The target was calcineurin B-like protein 5 from rice (Oryza sativa subsp. japonica), a member of a family of plant calcium sensors. Its binding site spanned several helices and loops, mixing hydrophobic side chains with charged and polar ones.

Target sequence: MMGCLPTKQVGRSTHSLNPREAVALAAETSFTVNEVEALYDLFRKLSNSIIKDGLIHKEEFHLALFRNKKTNLFVDRVFDLFDQKGNGVIEFDEFVRSLSVFHPDAPEEQKAGFAFKLYDLRQTGFIERHELKEMVLALLDESDLNITSDAVEMIVDRTFDQADTKGDERIDQEEWNEFVKNNPYVLRNMTLPYLKDLTMVFPSFVIHSEVSEADMVA

Starting minibinder, 93 residues: GRTKHELLLAALFAIWGYRRSVFMLGDNEEAKEKAKEFFAKDAAEIFLELSNEDGEYTEEELDAAVDEIMAMSLDEFDAFLKNILDEADAQEQ

In silico complex, binder last:
Amino acid sequence: MMGCLPTKQVGRSTHSLNPREAVALAAETSFTVNEVEALYDLFRKLSNSIIKDGLIHKEEFHLALFRNKKTNLFVDRVFDLFDQKGNGVIEFDEFVRSLSVFHPDAPEEQKAGFAFKLYDLRQTGFIERHELKEMVLALLDESDLNITSDAVEMIVDRTFDQADTKGDERIDQEEWNEFVKNNPYVLRNMTLPYLKDLTMVFPSFVIHSEVSEADMVA
Amino acid sequence: GRTKHELLLAALFAIWGYRRSVFMLGDNEEAKEKAKEFFAKDAAEIFLELSNEDGEYTEEELDAAVDEIMAMSLDEFDAFLKNILDEADAQEQ
């Protein structure tokens, strides 16, 4: 029998970050090279929490971010937006680029654009009245908040009255951008303050994703 | 000052943003304090606008409210945000 050298299958790398990729991502985002390297450590932890293939799967994303909470519409939508390639997983470059939107120094127009896509649940290019109500209810559920049903209806109705300047019962990107200019506080949830100076704030930056077999089944 | 509707919406987004940040940070108490600091000014502004008849406040009042918030524990700040949301909801009724 001939001795054969094993052909190593180069799977998706989970061991090292390509230095040129780190520089490129830092140049494209508000992160420094050191911060991109710190994000790689986080990515490796998340991507190896359940399925150890160096990619963040939807289940890993949900459990890392919503530990001990049921999946909801908001969580599913955020995953879909991080998954820019639409291939059902989050790759490291998608992770860094998507998190960059949440950086305190990221342009407001990027935050507004992300929020628009988040609320455009049917991906039609418009936020419809019922989609805004669904999103408000999902936000309340995710945050374990209760406000009156009258307040929910008022938020939806007043938001549409302000934003739908064309009067067609839907909010396009241009109307949304104008609404946000007049109501900038609606973008506060598009900022994660700890992303600035990440290496100084998170010497052991960790989103805990401790999962047991019972938790996965339940 | 902002209208009752605008204050309700601002309070909603402040508590949602804060709770989201704190949840994502797991055991990292230093980062949670940074998240509290980020939302402290928003919370103080909303509180003062809800408390004052004309929605106006001075810089001295704002600084004092922020100082008071920064002295709170993380649990106390969460409760404070919930209270200003509930107050904004009640005033909008």

All structures and rankings here were computed, not measured. Each variant was made from, and compared with, the parent sequence, meaning the best design up to that point.

## Variant 1: S21L+N28D

S21L+N28D ranked about level with the parent sequence and was not kept. In binder helix 1, S21 had only grazed target residues T191 to Y194, whereas leucine packed against P193. In the following binder loop, D28 gained a hydrogen bond to target S204. Binder R20 lost its salt bridge to target E142, which may have offset these gains.

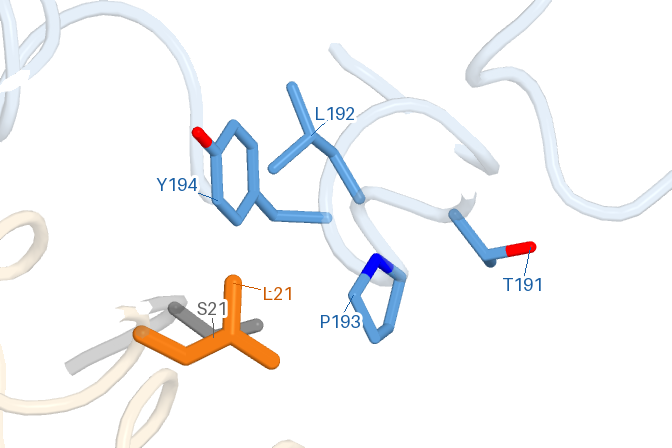
S21L beside target P193 and Y194, with the old side chain gray, the new one orange and target residues blue. The close-ups each come from a single predicted structure, whose polar contacts are dashed; the text goes by what most predictions agree on, which may be fewer bonds.

## Variant 2: W16I

W16I ranked far higher and became the parent sequence. The helix 1 tryptophan had packed against target F74, L139 and N189 and hydrogen-bonded to E142, while isoleucine only brushed this area. Losing contacts does not itself explain the gain, but the bulky ring may have kept the helix from seating comfortably. Elsewhere, binder E6 now reached target Y185.

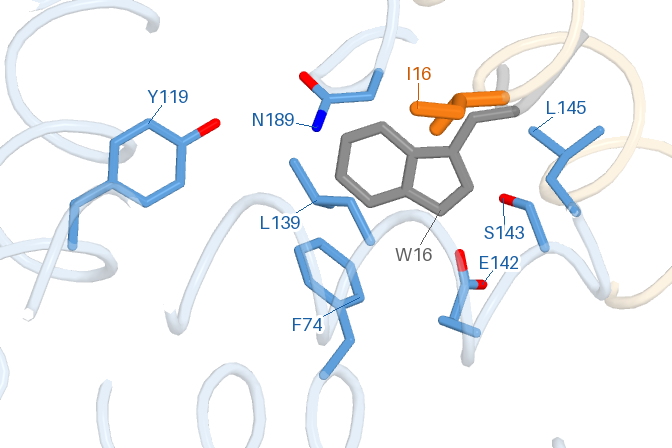
W16I among target F74, L139, E142 and N189.

## Variant 3: A10I+R20S

With A10I+R20S, the design ranked lower. Binder position 10 lay against target Y185 both before and after. Further along helix 1, R20 had engaged the target through packing with F74, a salt bridge to E142 and a hydrogen bond to the N189 backbone. Short, uncharged serine kept none of these, and the binder shifted. That loss was a plausible cause, though A10I may have contributed.

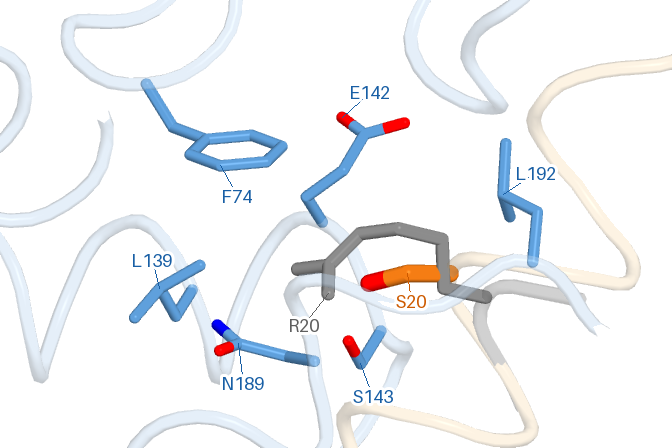
R20S with target F74, E142 and N189.

## Variant 4: L85W+D89Y

L85W+D89Y also ranked lower. Both helix 4 positions had made only glancing contact, and now W85 rested on target L145 and I147, and Y89 on target A151. However, binder R19 lost its hydrogen bond to the target D144 backbone, and binder K34 its salt bridge to target D197. Accommodating the large rings may have disturbed polar contacts elsewhere.

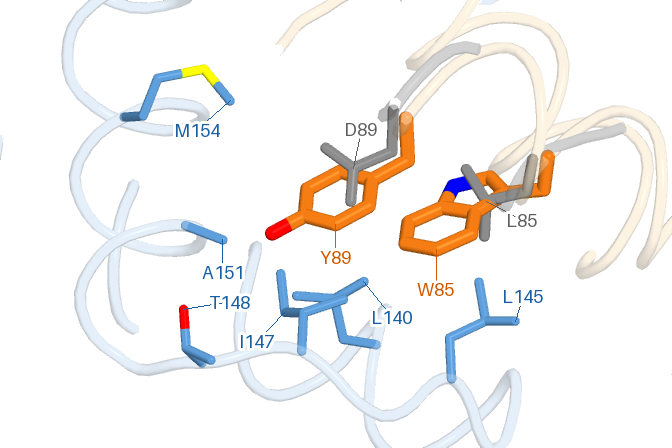
L85W+D89Y beside target L145, I147 and A151.

## Variant 5: F13R+K34F+Q93Y

The combination F13R+K34F+Q93Y ranked far lower. In helix 1, F13 had nestled against target L139, V186 and N189; arginine kept V186 and hydrogen-bonded to the target Y185 backbone. K34F in helix 2 traded the salt bridge to target D197 for contact with V201, while the binder's terminal Y93 met target A151 and M154. Placing a charge among hydrophobic residues at position 13 could have been costly, but this was not tested alone.

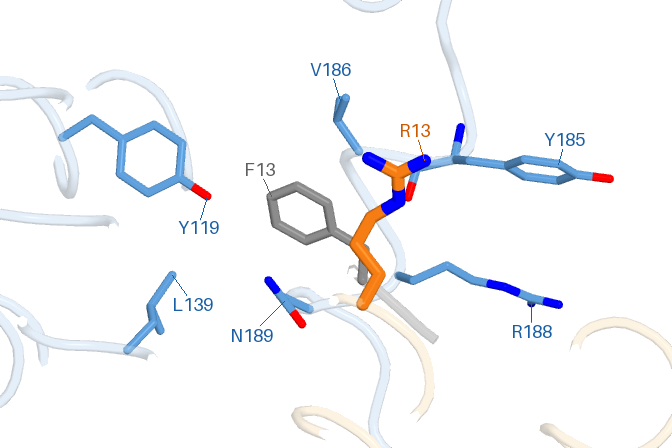
F13R near target L139, Y185, V186 and N189.

## Variant 6: G17Q+M24Y+D42W

G17Q+M24Y+D42W fell far below the parent sequence. In helix 1, Q17 added a hydrogen bond to the target T191 backbone. Binder M24 had touched target L65 and L192, whereas tyrosine hydrogen-bonded to the L65 and F66 backbones and reached Y194 and F205. In helix 2, W42 lay against target Y185 and R188 but gave up the salt bridge to R188. Crowding or the lost charge pairing may have outweighed the new contacts.

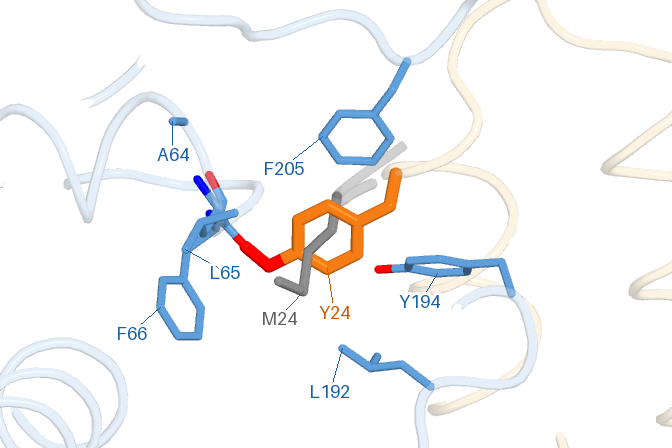
M24Y among target L65, F66, L192 and Y194.

## Variant 7: E6Q+L25A+A31L

E6Q+L25A+A31L ranked higher, and all three mutations joined W16I in the parent sequence. Near the start of helix 1, Q6 stayed against target Y185 and added a hydrogen bond to N183; its amide, unlike glutamate, can donate as well as accept. Binder A25 retained contact with target Y194 and hydrogen-bonded to it through its own backbone, while L31 in helix 2 packed against the same tyrosine. The individual contributions could not be separated here.

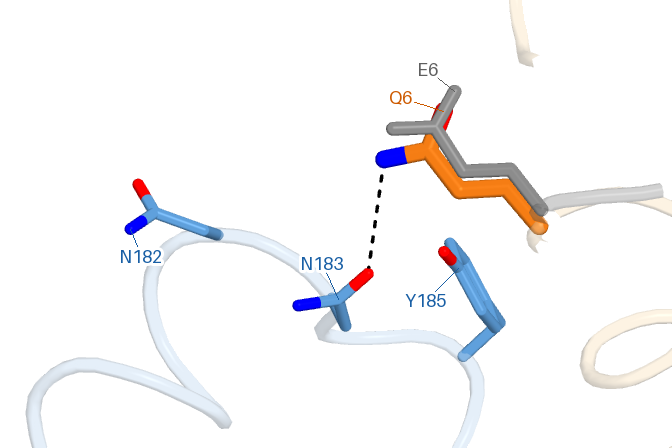
E6Q beside target N182, N183 and Y185.

## Variant 8: F23K+D89I

F23K+D89I left the ranking essentially unchanged and was set aside. Late in helix 1, F23 had leaned on target L65 and R67; lysine lay along F66 and R67 and hydrogen-bonded to the E142 backbone. Binder I89 gained packing with target I147 and A151. Meanwhile, binder A25 lost its hold on target Y194, possibly cancelling any benefit.

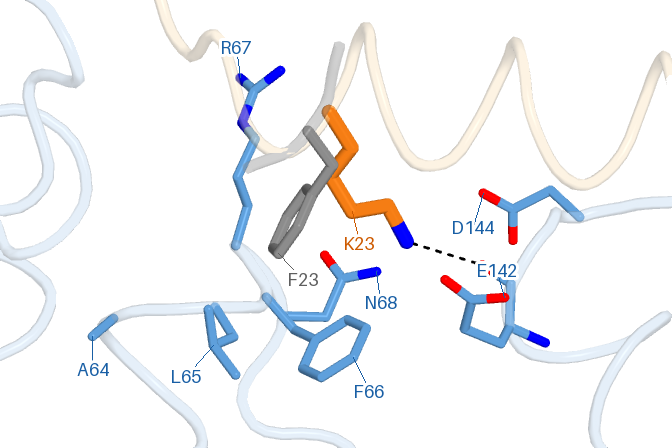
F23K with target L65, F66, R67 and E142.

## Variant 9: Q6L

On its own, Q6L ranked lower. Leucine preserved the packing against target Y185 but could not replace glutamine's hydrogen bond to target N183. Because this was a single mutation, it suggested that the polar amide mattered at binder position 6, although contacts also changed further along the helix.

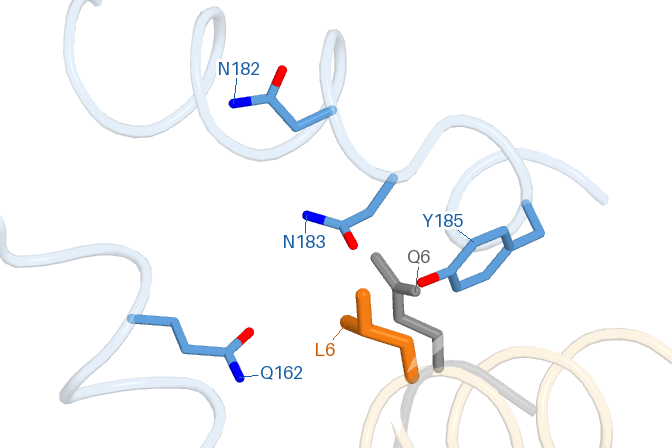
Q6L next to target N183 and Y185.

## Variant 10: R2I+H5E

R2I+H5E ranked below the parent sequence. At the binder's N-terminus, isoleucine touched target Y185 as arginine had. In helix 1, E5 contacted target M154 and R158 but lacked histidine's hydrogen bond to T159. Despite the opposite charges, it formed no salt bridge with target R158, and binder E92 lost its own bridge to that arginine. These polar losses may have caused the drop.

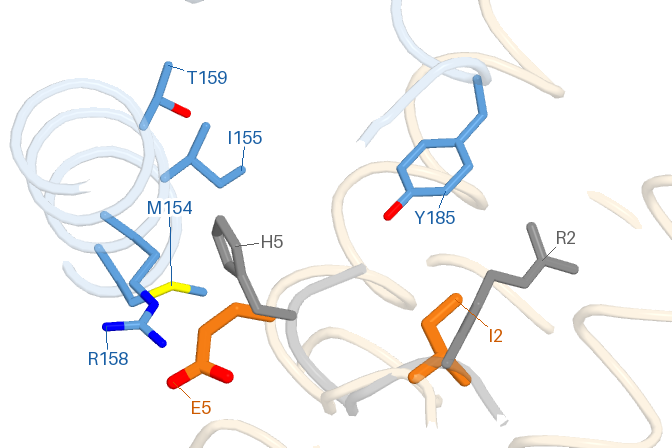
R2I+H5E with target M154, R158, T159 and Y185.

## Variant 11: A10V+E30T

A10V+E30T came out lower too. Valine, like alanine, sat against target Y185, and T30 in helix 2 firmed up a faint contact with target M200. However, binder Q6 and H5 lost their hydrogen bonds to target N183 and T159, respectively. Together with variant 3, this hinted that branched side chains fit poorly at position 10, though neither variant isolated the effect.

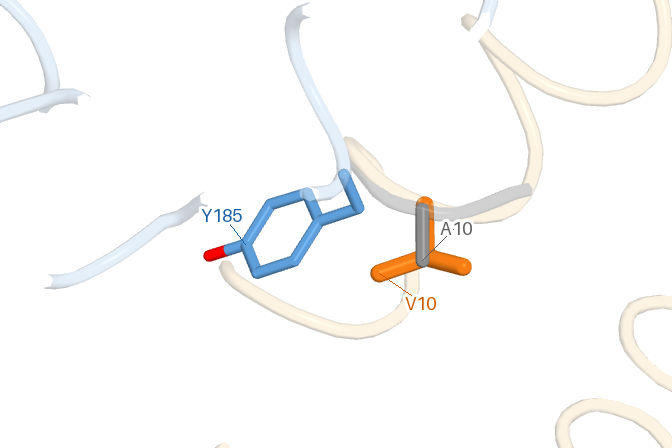
A10V against target Y185.

## Variant 12: H5F+E92N

H5F+E92N ranked slightly higher and was carried forward. Phenylalanine gave up histidine's hydrogen bond to target T159 but spread across M154, I155, R158 and Q162. In helix 4, N92 still touched target M154, without the salt bridge to R158. Broader packing by the nonpolar ring may have more than repaid polar losses like those in variant 10.

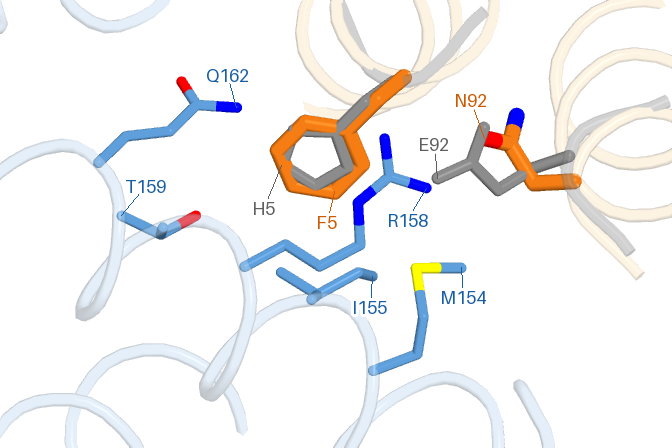
H5F+E92N along target M154, I155, R158 and Q162.

## Variant 13: M24I+L31Q+L85A

M24I+L31Q+L85A roughly tied with the parent sequence, which stayed in place. Binder I24 kept methionine's contacts with target L65 and L192 and added Y194 and F205. Binder Q31 remained on target Y194 and hydrogen-bonded to the P203 backbone, while the shortened A85 in helix 4 lost touch with target L145. Either gains balanced losses or these positions were fairly tolerant.

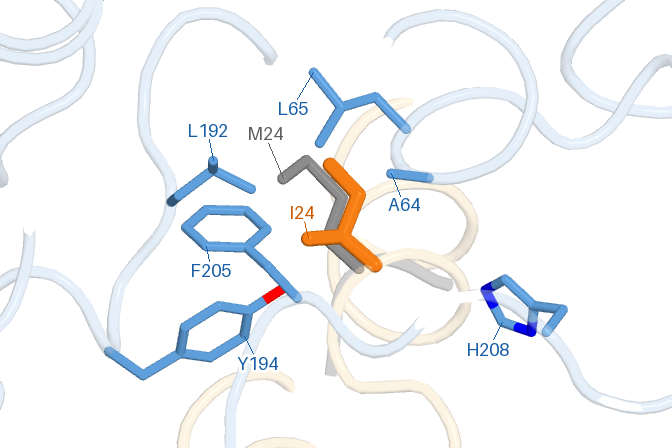
M24I among target L65, L192, Y194 and F205.

## Variant 14: F13N+F23K

F13N+F23K edged slightly higher, and both mutations were kept. Binder N13 lost phenylalanine's contact with target L139, retained V186 and hydrogen-bonded to N189. Binder K23 hydrogen-bonded to target N68 and the E142 backbone, and through its own backbone to R67. F23K had brought no net gain alongside D89I, so any benefit from it may have depended on the surrounding sequence.

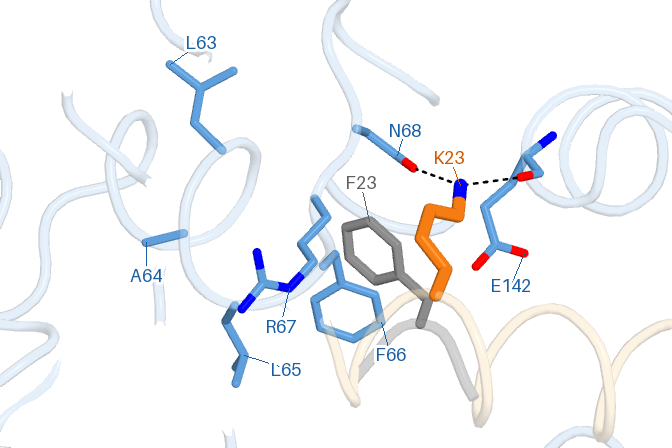
F23K beside target R67, N68 and E142.

## The best design and what the target favors

Variant 14 was the best overall and ranked far higher than the start, with a confidently predicted interface. It carried H5F+E6Q+F13N+W16I+F23K+L25A+A31L+E92N.

Final sequence: GRTKFQLLLAALNAIIGYRRSVKMAGDNEELKEKAKEFFAKDAAEIFLELSNEDGEYTEEELDAAVDEIMAMSLDEFDAFLKNILDEADAQNQ

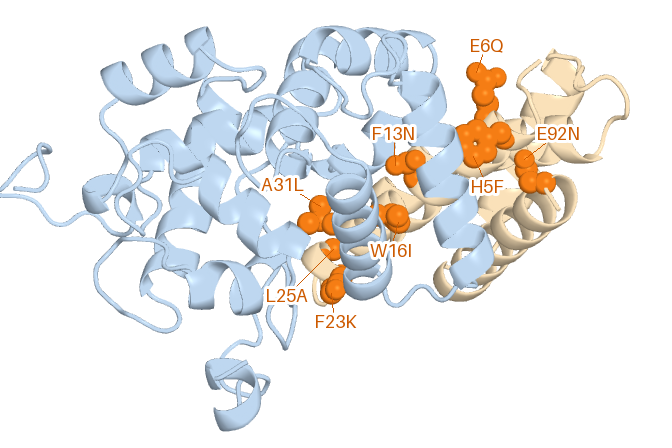
The final complex, with the target pale blue, the binder pale orange and side chains that differ from the start shown as orange spheres.

The predictions favored an interface carried mainly by binder helix 1. The clearest evidence came from single mutations: isoleucine over tryptophan at position 16, facing target L139 and N189, and glutamine over leucine at position 6, beside target N183 and Y185.

Combined mutations gave more tentative support to phenylalanine at binder position 5 against the target's M154 to Q162 stretch, alanine at 10 and a neutral residue at 13. They also favored keeping binder R20 and D42 paired with target E142 and R188, respectively. Binder A25 and L31 suited target Y194, and lysine at 23 offered hydrogen bonds to the target's R67 and N68 loop.

The predictions argued against combinations that put a charge at binder position 5 or 13, enlarged position 10, or added large aromatic rings at the expense of salt bridges. On this target, side chains that fitted and preserved the polar pairings around helices 1 and 2 generally ranked higher than those that merely touched more surface.